# Antibody replacements against a CHAD domain-containing protein

The target is a CHAD domain-containing protein from unclassified Lebetimonas.

Target sequence: MEFLDNFKSELINTEPENKVSLEKCLQILNETFLDKDDKTLHKIRIEIKKCRYTHPEYEDVLKLIQDNLGKAHDYYNCEKLRKKFNKDTGKVVKKKNKYIKKAEKVREIFVSDIFSV

Starting antibody Fv, numbered sequentially along each chain: VH: EVQLQESGPSLVKPSQTLSLTCSVTGDSITSNYWSWIRKFPGNKLEYMGYIDDDGNTFYHPSLKSRISITRDTSKNQHYLQLSSVTTEDTATYYCANHGLDYWGEGTLVTVSA VL: DIVLTQSPATLSVTPGDSVSLSCRASQSIADLLHWYQQKSHESPRLLIKYASESESGIPSRFSGSGSGTDFTLSINSVETEDFGMYFCQQSLKRQRTFGGGTKLEIK

This is the structural model for those sequences.
Amino acid sequence: MEFLDNFKSELINTEPENKVSLEKCLQILNETFLDKDDKTLHKIRIEIKKCRYTHPEYEDVLKLIQDNLGKAHDYYNCEKLRKKFNKDTGKVVKKKNKYIKKAEKVREIFVSDIFSV
Amino acid sequence: EVQLQESGPSLVKPSQTLSLTCSVTGDSITSNYWSWIRKFPGNKLEYMGYIDDDGNTFYHPSLKSRISITRDTSKNQHYLQLSSVTTEDTATYYCANHGLDYWGEGTLVTVSA
Amino acid sequence: DIVLTQSPATLSVTPGDSVSLSCRASQSIADLLHWYQQKSHESPRLLIKYASESESGIPSRFSGSGSGTDFTLSINSVETEDFGMYFCQQSLKRQRTFGGGTKLEIK
């Protein structure tokens, strides 16, 4: 499959509901993760999982982003639990933000590579 | 378990076309991407390209004018053709899955007059 | 093309030594760097994926580190079966590239 040759002509896919057009995947990745709230990052992670299934030519990049956002989501759930019991969240929030930043770094490099060439 | 096996001639004359077959067992070739990689004398590895689950291809830019990767889904095989070979194409040729975690045994192809 | 430069080209060690193999990328590739071992007469074997994730069944003496442009494969207490070639490989681009390799040999 030619990535650029297929980009526009195969945007609409009649396949099962877990398939996502490449254009939509790139739109998601063209926005920084750093200004998104935790619920939005979780939705983004779900869409990236669909993108991995649909576009295995980018599996490694998308898996790395998904894994880091997944770790951030785990710490977000831990943060919610600690707030519920009036416990300190500082270390958990720091770890959550670490993984959001890791996912963001991969996103920046990938988008810079894809759109510059 | 996915298994891959390369086959084809071990000696090819300059200017001829190198033709290799990758036989895949344990998976359908239409459910994955399949790659060709070669290792030159001196241990240099070069990723040559892949064929995707729809039969579309991606090729190393330096090979684009000479390379063809095709498939026969009824035989569960994919094929490498490299035209106009020179002695610089002497290498061990491997087929692999997309993730490059399953490799065939490799086959040495010597290009010699 | 993303160029991966491995050093040293050859590393001579005695079994029991601990060693580090270097891979440097010509541009940032984040953690999209993978390590392979290839022994004589064998196909490449994936050891480490995504810079630091060990593949299933790989001995714990192998570990990977680094991110961006500088990556290291570490072998803690080299065993006789570890001698052979080691390659790094990047997967940021569809055009995968491999490093030139480091030969690990007995001293």

All structures and binding effects here are computed predictions that await experimental testing.

## Heavy Thr57 to Phe; light Asp31 to Leu and Leu32 to Phe

Q: What do these hydrophobic replacements in CDR-H2 and CDR-L1 do?

A: The variant ranks worse than the start and cannot be placed reliably. Light Leu32 originally packs against target Asp60, Val61 and Leu64, with light Asp31 also touching Leu64. A rigid ring may crowd this patch, though no replacement is isolated.

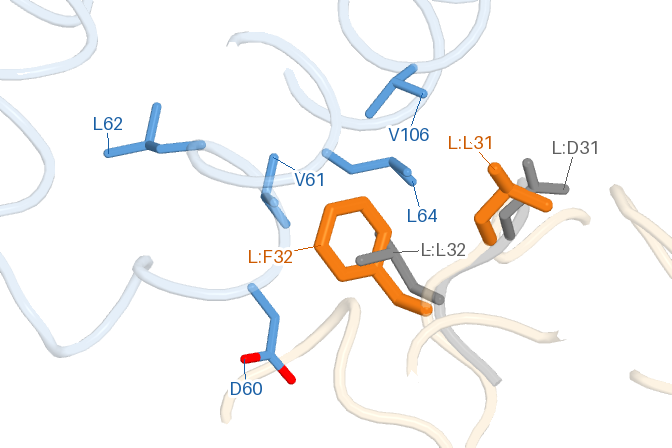
Light Leu32 to Phe and Asp31 to Leu, overlaid on the earlier pose near target Asp60, Val61 and Leu64, with old side chains gray, new ones orange and target residues blue. The close-ups each come from a single predicted structure, whose polar contacts are dashed; only those that persist from model to model count as bonds in the text.

## Heavy Asp52 to Asn; light Ala30 to Val and Ala51 to Thr

Q: How do these modest changes across three loops fare?

A: Predicted affinity decreases, and the binding geometry becomes uncertain. Of these positions, only light Ala30 reaches the target, grazing Val106 and Ile109. The contacts leave the loss unexplained.

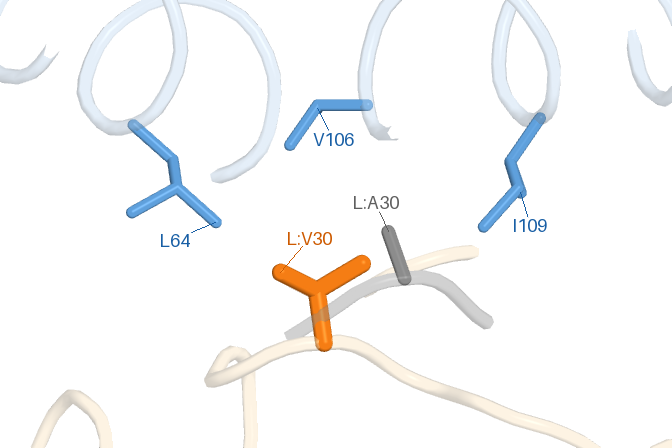
Light Ala30 to Val near target Leu64, Val106 and Ile109.

## Heavy Tyr50 to Ser; light Ser91 to Ile

Q: What follows from shrinking a CDR-H2 residue and enlarging one in CDR-L3?

A: The variant is predicted to bind more weakly, with no dependable pose. Heavy Tyr50 rests against target Glu57, and light Ser91 hydrogen-bonds to target Asp60. Isoleucine cannot supply that bond, which may contribute.

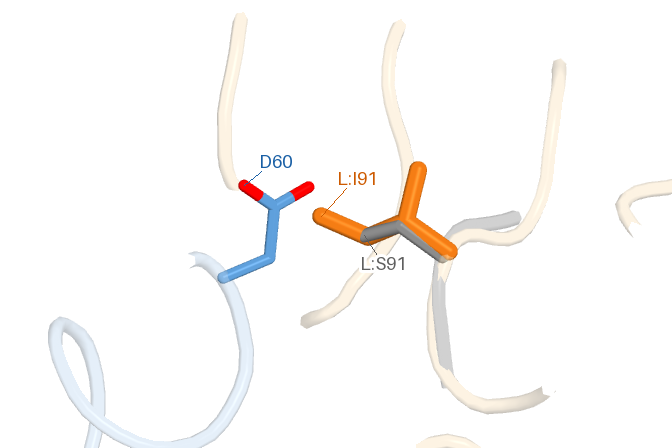
Light Ser91 to Ile, overlaid on the earlier pose beside target Asp60.

## Heavy Asp54 to Asn and His98 to Tyr

Q: What happens with an amide in CDR-H2 and a larger ring in CDR-H3?

A: Predicted affinity increases greatly, making this the running best. Heavy His98 hydrogen-bonds to the backbone of target Pro56 and packs against Pro56 and Glu57. Tyrosine instead bonds to the Glu57 backbone and packs on that residue. Its longer reach may suit this target loop, although heavy Asn54, without any steady contact, could help by removing negative charge.

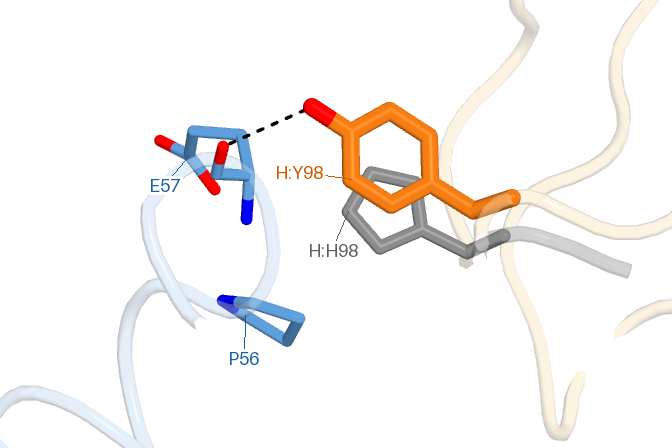
Heavy His98 to Tyr beside target Pro56 and Glu57.

## Light Leu32 to Tyr, Glu53 to Asp and Leu92 to Phe

Q: How do aromatics in CDR-L1 and CDR-L3 fare with a shorter acid in CDR-L2?

A: The variant ranks far worse than the running best, and its placement is unresolved. Light Leu32 and Leu92 cover hydrophobic helix surfaces, target Val61 and Leu64 for the former, Ile109 and Phe110 for the latter. Rings may be too bulky there. Light Asp53 also retains the negative charge that lies near target Asp67.

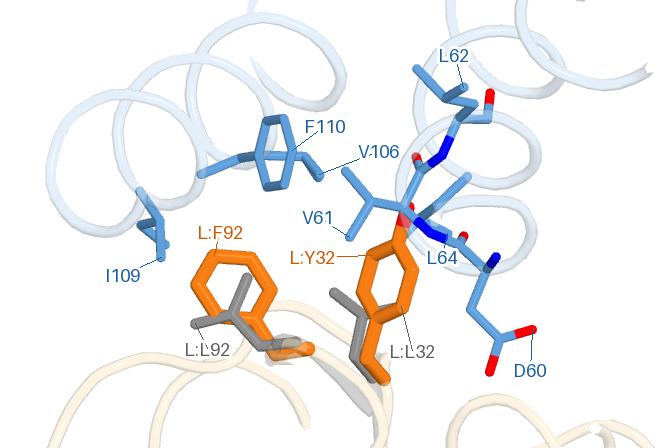
Light Leu32 to Tyr and Leu92 to Phe, overlaid on the earlier pose near target Val61, Leu64, Ile109 and Phe110.

## Heavy Tyr98 to Leu; light Leu92 to Asn

Q: What comes of changing both CDR3 loops?

A: The pair is expected to reduce affinity sharply, and no convincing complex emerges. Heavy Leu98 lacks a hydroxyl for the target Glu57 backbone, while light Asn92 brings a polar amide to the position facing target Ile109 and Phe110. Either could be costly.

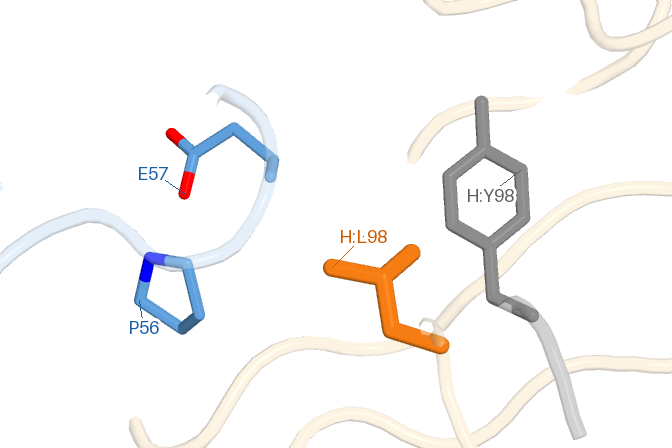
Heavy Tyr98 to Leu near target Pro56 and Glu57.

## Heavy Tyr50 to Thr and Tyr98 to Gly; light Leu32 to Ile

Q: What if two heavy rings go and a CDR-L1 leucine becomes its isomer?

A: The variant ranks far worse. Both heavy positions lose touch with target Glu57, as does heavy Tyr33. Light Ile32 keeps target Val61 and Leu64 but leaves Asp60. New backbone hydrogen bonds, from light Tyr50 to target Asp60 and light Arg96 to Glu57, apparently fail to offset the lost aromatic packing.

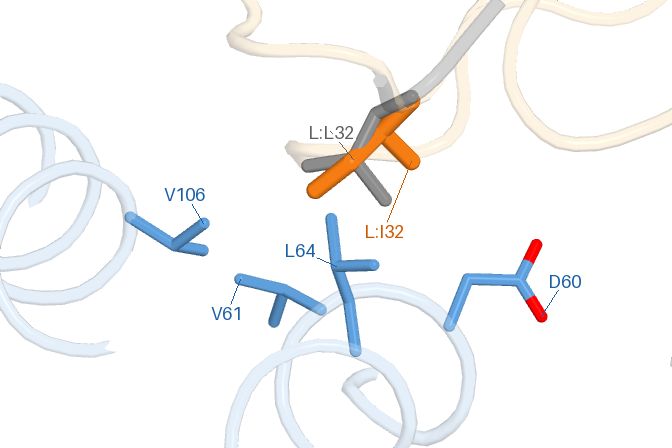
Light Leu32 to Ile near target Asp60, Val61 and Leu64.

## Heavy Tyr33 to Phe; light Ala30 to Met

Q: How does dropping a CDR-H1 hydroxyl combine with a longer CDR-L1 side chain?

A: Predicted affinity decreases steeply. Heavy Phe33 still packs against target Pro56 and Glu57 but loses the Glu57 hydrogen bond. Light Met30 settles against target Leu64, the pose shifts, and light His34 loses its bond to target Asp60. Methionine may be pushing the light chain out of position.

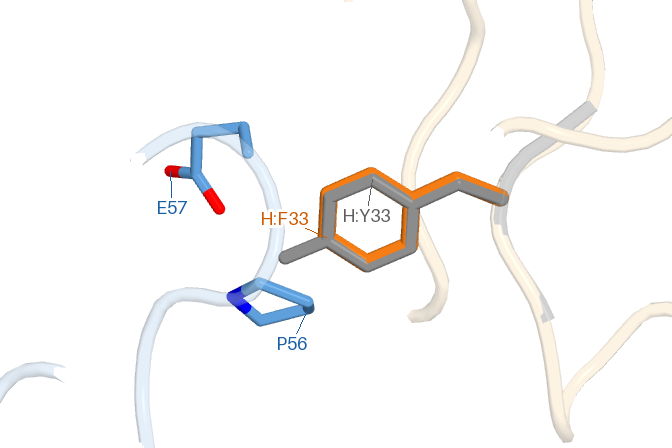
Heavy Tyr33 to Phe near target Pro56 and Glu57, with the old binder overlaid on the new pose.

## Heavy Tyr98 to Phe; light Ala30 to Pro and His34 to Tyr

Q: What is the effect of these replacements in CDR-H3 and CDR-L1?

A: The variant is predicted to bind more weakly. Heavy Phe98 packs against target Pro56 and Glu57 without the backbone bond. Light Tyr34 preserves the hydrogen bond to target Asp60, and light Pro30 meets target Leu64. The pose moves, taking light Leu32 off target Val61. The missing hydroxyl or the displacement could be responsible.

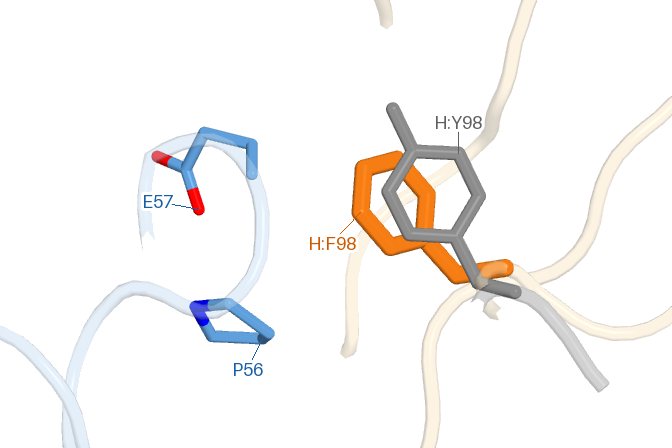
Heavy Tyr98 to Phe beside target Pro56 and Glu57.

## Heavy Tyr33 to Phe; light Ser28 to Arg

Q: How does this CDR-H1 replacement fare alongside a CDR-L1 arginine?

A: Predicted affinity is about unchanged, so the running best stays. Heavy Phe33 again loses the bond to target Glu57. Light Arg28 packs on target Ile109, which serine only brushes, and forms a salt bridge with target Glu108. Either the hydroxyl matters little or arginine compensates.

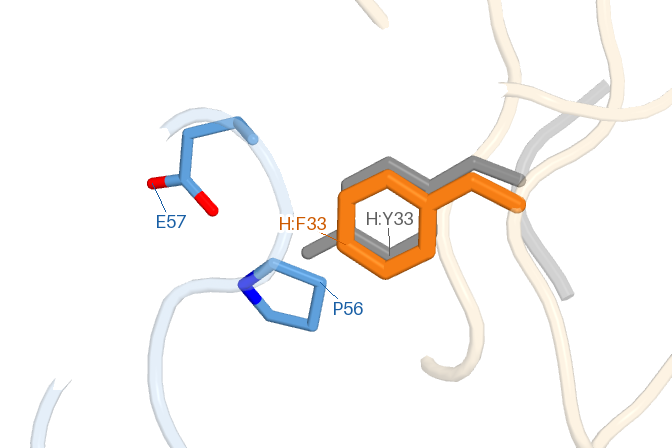
Heavy Tyr33 to Phe next to target Pro56 and Glu57.

## Light Tyr50 to Thr, Glu53 to Lys and Arg94 to Pro

Q: What happens when CDR-L2 and CDR-L3 change together?

A: The variant ranks much worse and has no trustworthy pose. Light Lys53 could in principle relieve repulsion from target Asp67. However, light Tyr50 hydrogen-bonds to target Asp60 and packs on Lys63, while light Arg94 lies against target Glu57 and Tyr58. Removing these large side chains may outweigh any benefit.

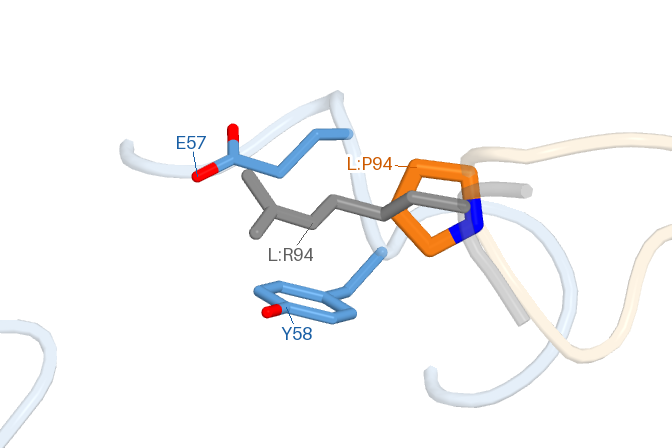
Light Arg94 to Pro near target Glu57 and Tyr58.

## Heavy Tyr33 to Arg; light Arg94 to Asn

Q: What if CDR-H1 gains an arginine while CDR-L3 loses one?

A: A large decrease in affinity is predicted, with the docking left uncertain. Both original residues pack against target Glu57. Heavy Arg33 offers a complementary charge but no aromatic face for target Pro56, and light Asn94 may be too short to cover target Tyr58.

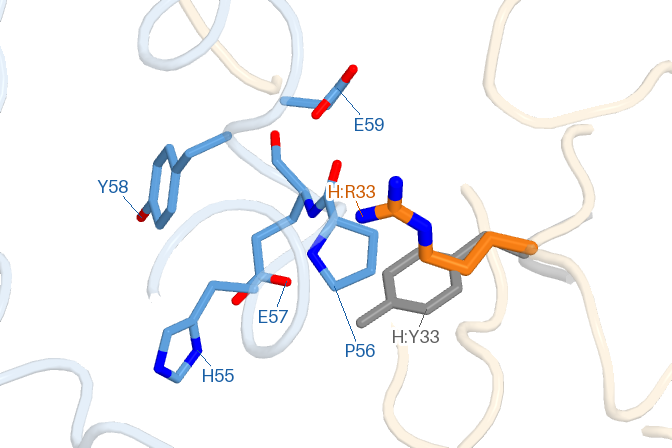
Heavy Tyr33 to Arg, overlaid on the earlier pose near target Pro56, Glu57 and Tyr58.

## Heavy Ser31 to Asn and Asp101 to Glu; light Lys93 to Arg

Q: How do conservative replacements in CDR-H1, CDR-H3 and CDR-L3 fare?

A: They are expected to enhance affinity, and the variant becomes the running best. Light Arg93 keeps lysine's packing and salt bridge with target Asp113. As the pose shifts, light Gln27 hydrogen-bonds to Asp113 and light Leu92 packs against it. Heavy Asn31 only grazes target Phe3, and heavy Glu101 makes no steady contact. A fuller grip on Asp113 may explain the gain, though no single replacement can be credited.

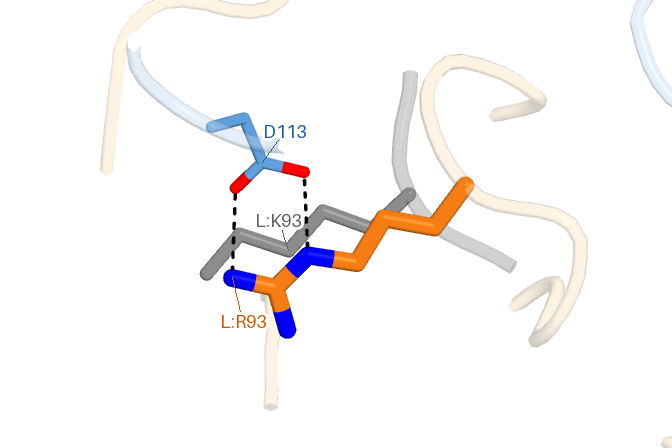
Light Lys93 to Arg beside target Asp113.

## Light Gln27 to Lys and Arg94 to Phe

Q: What results from a CDR-L1 lysine and a CDR-L3 phenylalanine?

A: The variant is predicted to bind far more weakly. Light Lys27 trades a hydrogen bond with target Asp113 for a salt bridge. Light Phe94 still touches target Glu57 but loses Tyr58, and carries no charge to complement the glutamate, making it the likelier cause.

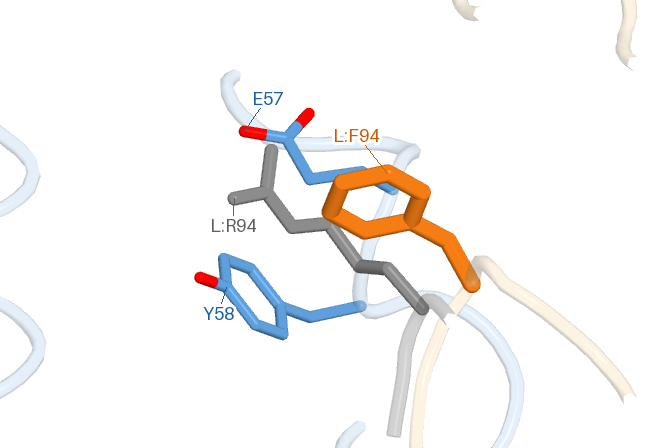
Light Arg94 to Phe near target Glu57 and Tyr58.

## Light Leu32 to Asn and Arg94 to Lys

Q: What do a CDR-L1 amide and a different CDR-L3 base do?

A: Predicted affinity falls sharply, and no pose is well supported. Light Asn32 is a poor chemical match for target Val61 and Leu64. Light Lys94 keeps the charge but lacks arginine's flat guanidinium group, which may suit target Tyr58. Their effects cannot be separated.

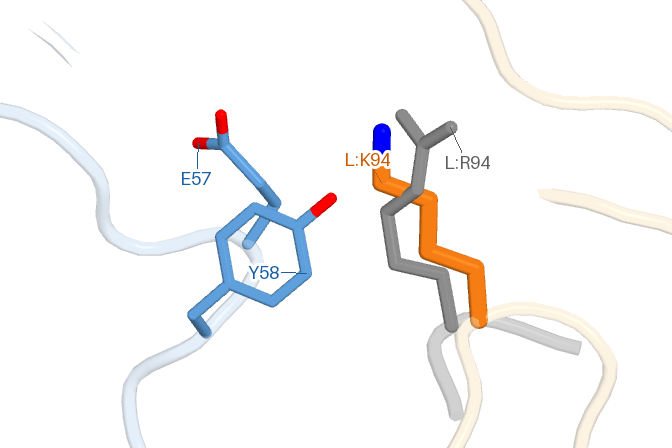
Light Arg94 to Lys, overlaid on the earlier pose near target Glu57 and Tyr58.

## Light Asp31 to Glu and Glu55 to Met

Q: What follows from lengthening a CDR-L1 acid and removing one from CDR-L2?

A: The variant is predicted to bind more tightly and becomes the running best. Light Glu31 brushes target Val106 as well as Leu64. Light Met55 has no steady target contact, but framework residue light Lys49 gains a salt bridge with target Asp60. Removing a nearby acid may free that lysine.

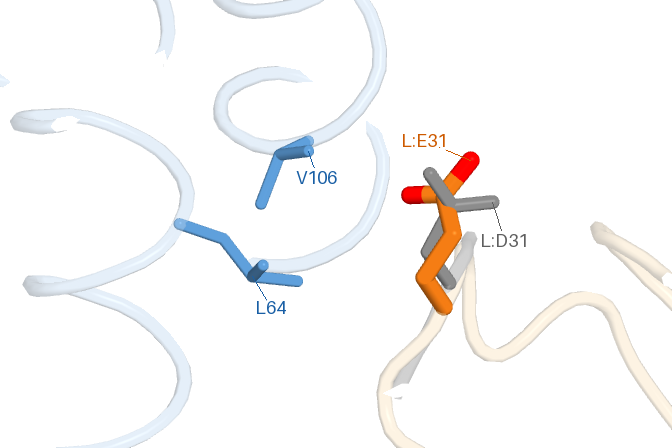
Light Asp31 to Glu near target Leu64 and Val106.

## Heavy Asn32 to His; light Arg94 to Pro

Q: How does a CDR-H1 histidine combine with a CDR-L3 proline?

A: This variant ranks worse. Heavy position 32 stays off the target, and light Pro94 still packs against target Glu57 and Tyr58. Yet heavy Tyr33 loses its hold on Glu57, and light Arg96 replaces light Lys49 in bridging to target Asp60. Arginine at light 94 may help organize the surrounding contacts.

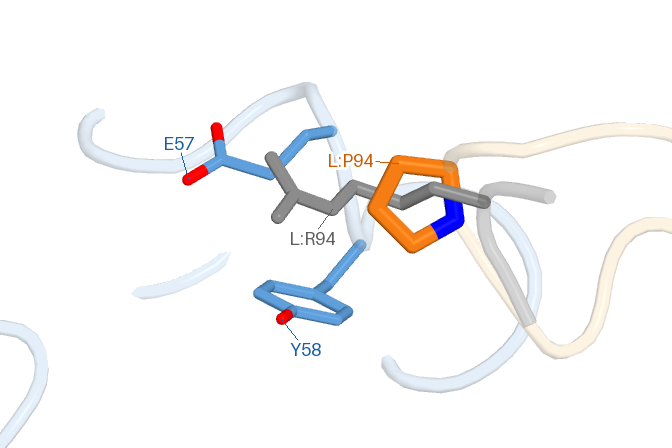
Light Arg94 to Pro beside target Glu57 and Tyr58.

## Heavy Asn32 to His and Phe58 to Thr

Q: What if the same histidine accompanies a smaller CDR-H2 residue?

A: The variant ranks about level, and the running best is kept. Neither position steadily contacts the target, before or after. Histidine thus seems tolerated, pointing to light Pro94 as the previous variant's problem.

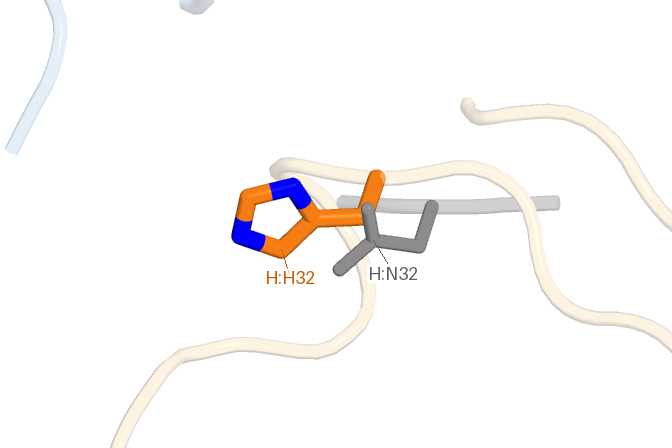
Heavy Asn32 to His, with no target residue close enough to draw.

## The resulting design

The overall best carries heavy Ser31 to Asn, Asp54 to Asn, His98 to Tyr and Asp101 to Glu, plus light Asp31 to Glu, Glu55 to Met and Lys93 to Arg. It ranks far better than the start, with a confidently predicted interface.

Final sequence: VH: EVQLQESGPSLVKPSQTLSLTCSVTGDSITNNYWSWIRKFPGNKLEYMGYIDDNGNTFYHPSLKSRISITRDTSKNQHYLQLSSVTTEDTATYYCANYGLEYWGEGTLVTVSA VL: DIVLTQSPATLSVTPGDSVSLSCRASQSIAELLHWYQQKSHESPRLLIKYASESMSGIPSRFSGSGSGTDFTLSINSVETEDFGMYFCQQSLRRQRTFGGGTKLEIK

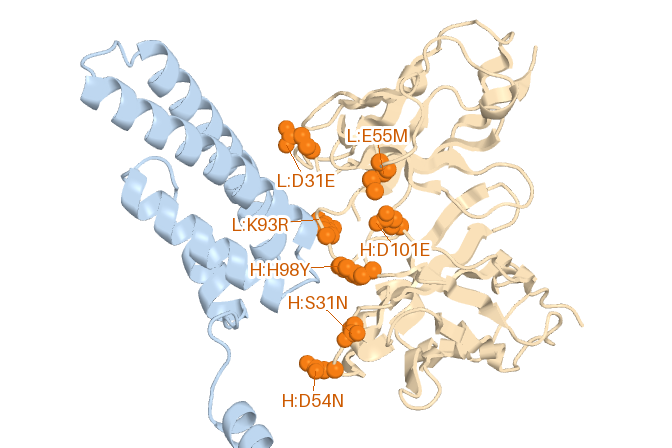
The final complex, with the target pale blue, the binder pale orange and side chains that differ from the start as orange spheres.

## What this target wants from a binder

At the target's Pro56 to Tyr58 loop, the predictions favor tyrosine at heavy 98, an aromatic ring at heavy 33 and arginine at light 94. Around target Asp60, they favor hydrogen-bond donors at light His34, Tyr50 and Ser91, with a salt bridge from light Lys49. Leucines at light 32 and 92 suit the hydrophobic helix surfaces, while light Arg93 and Gln27 hold target Asp113.

The predictions disfavor variants that enlarge light Ala30, put rings or amides in place of those leucines, remove the ring at heavy 98 or replace light Arg94, even when a new salt bridge forms. Every variant combines replacements, so these preferences remain inferences.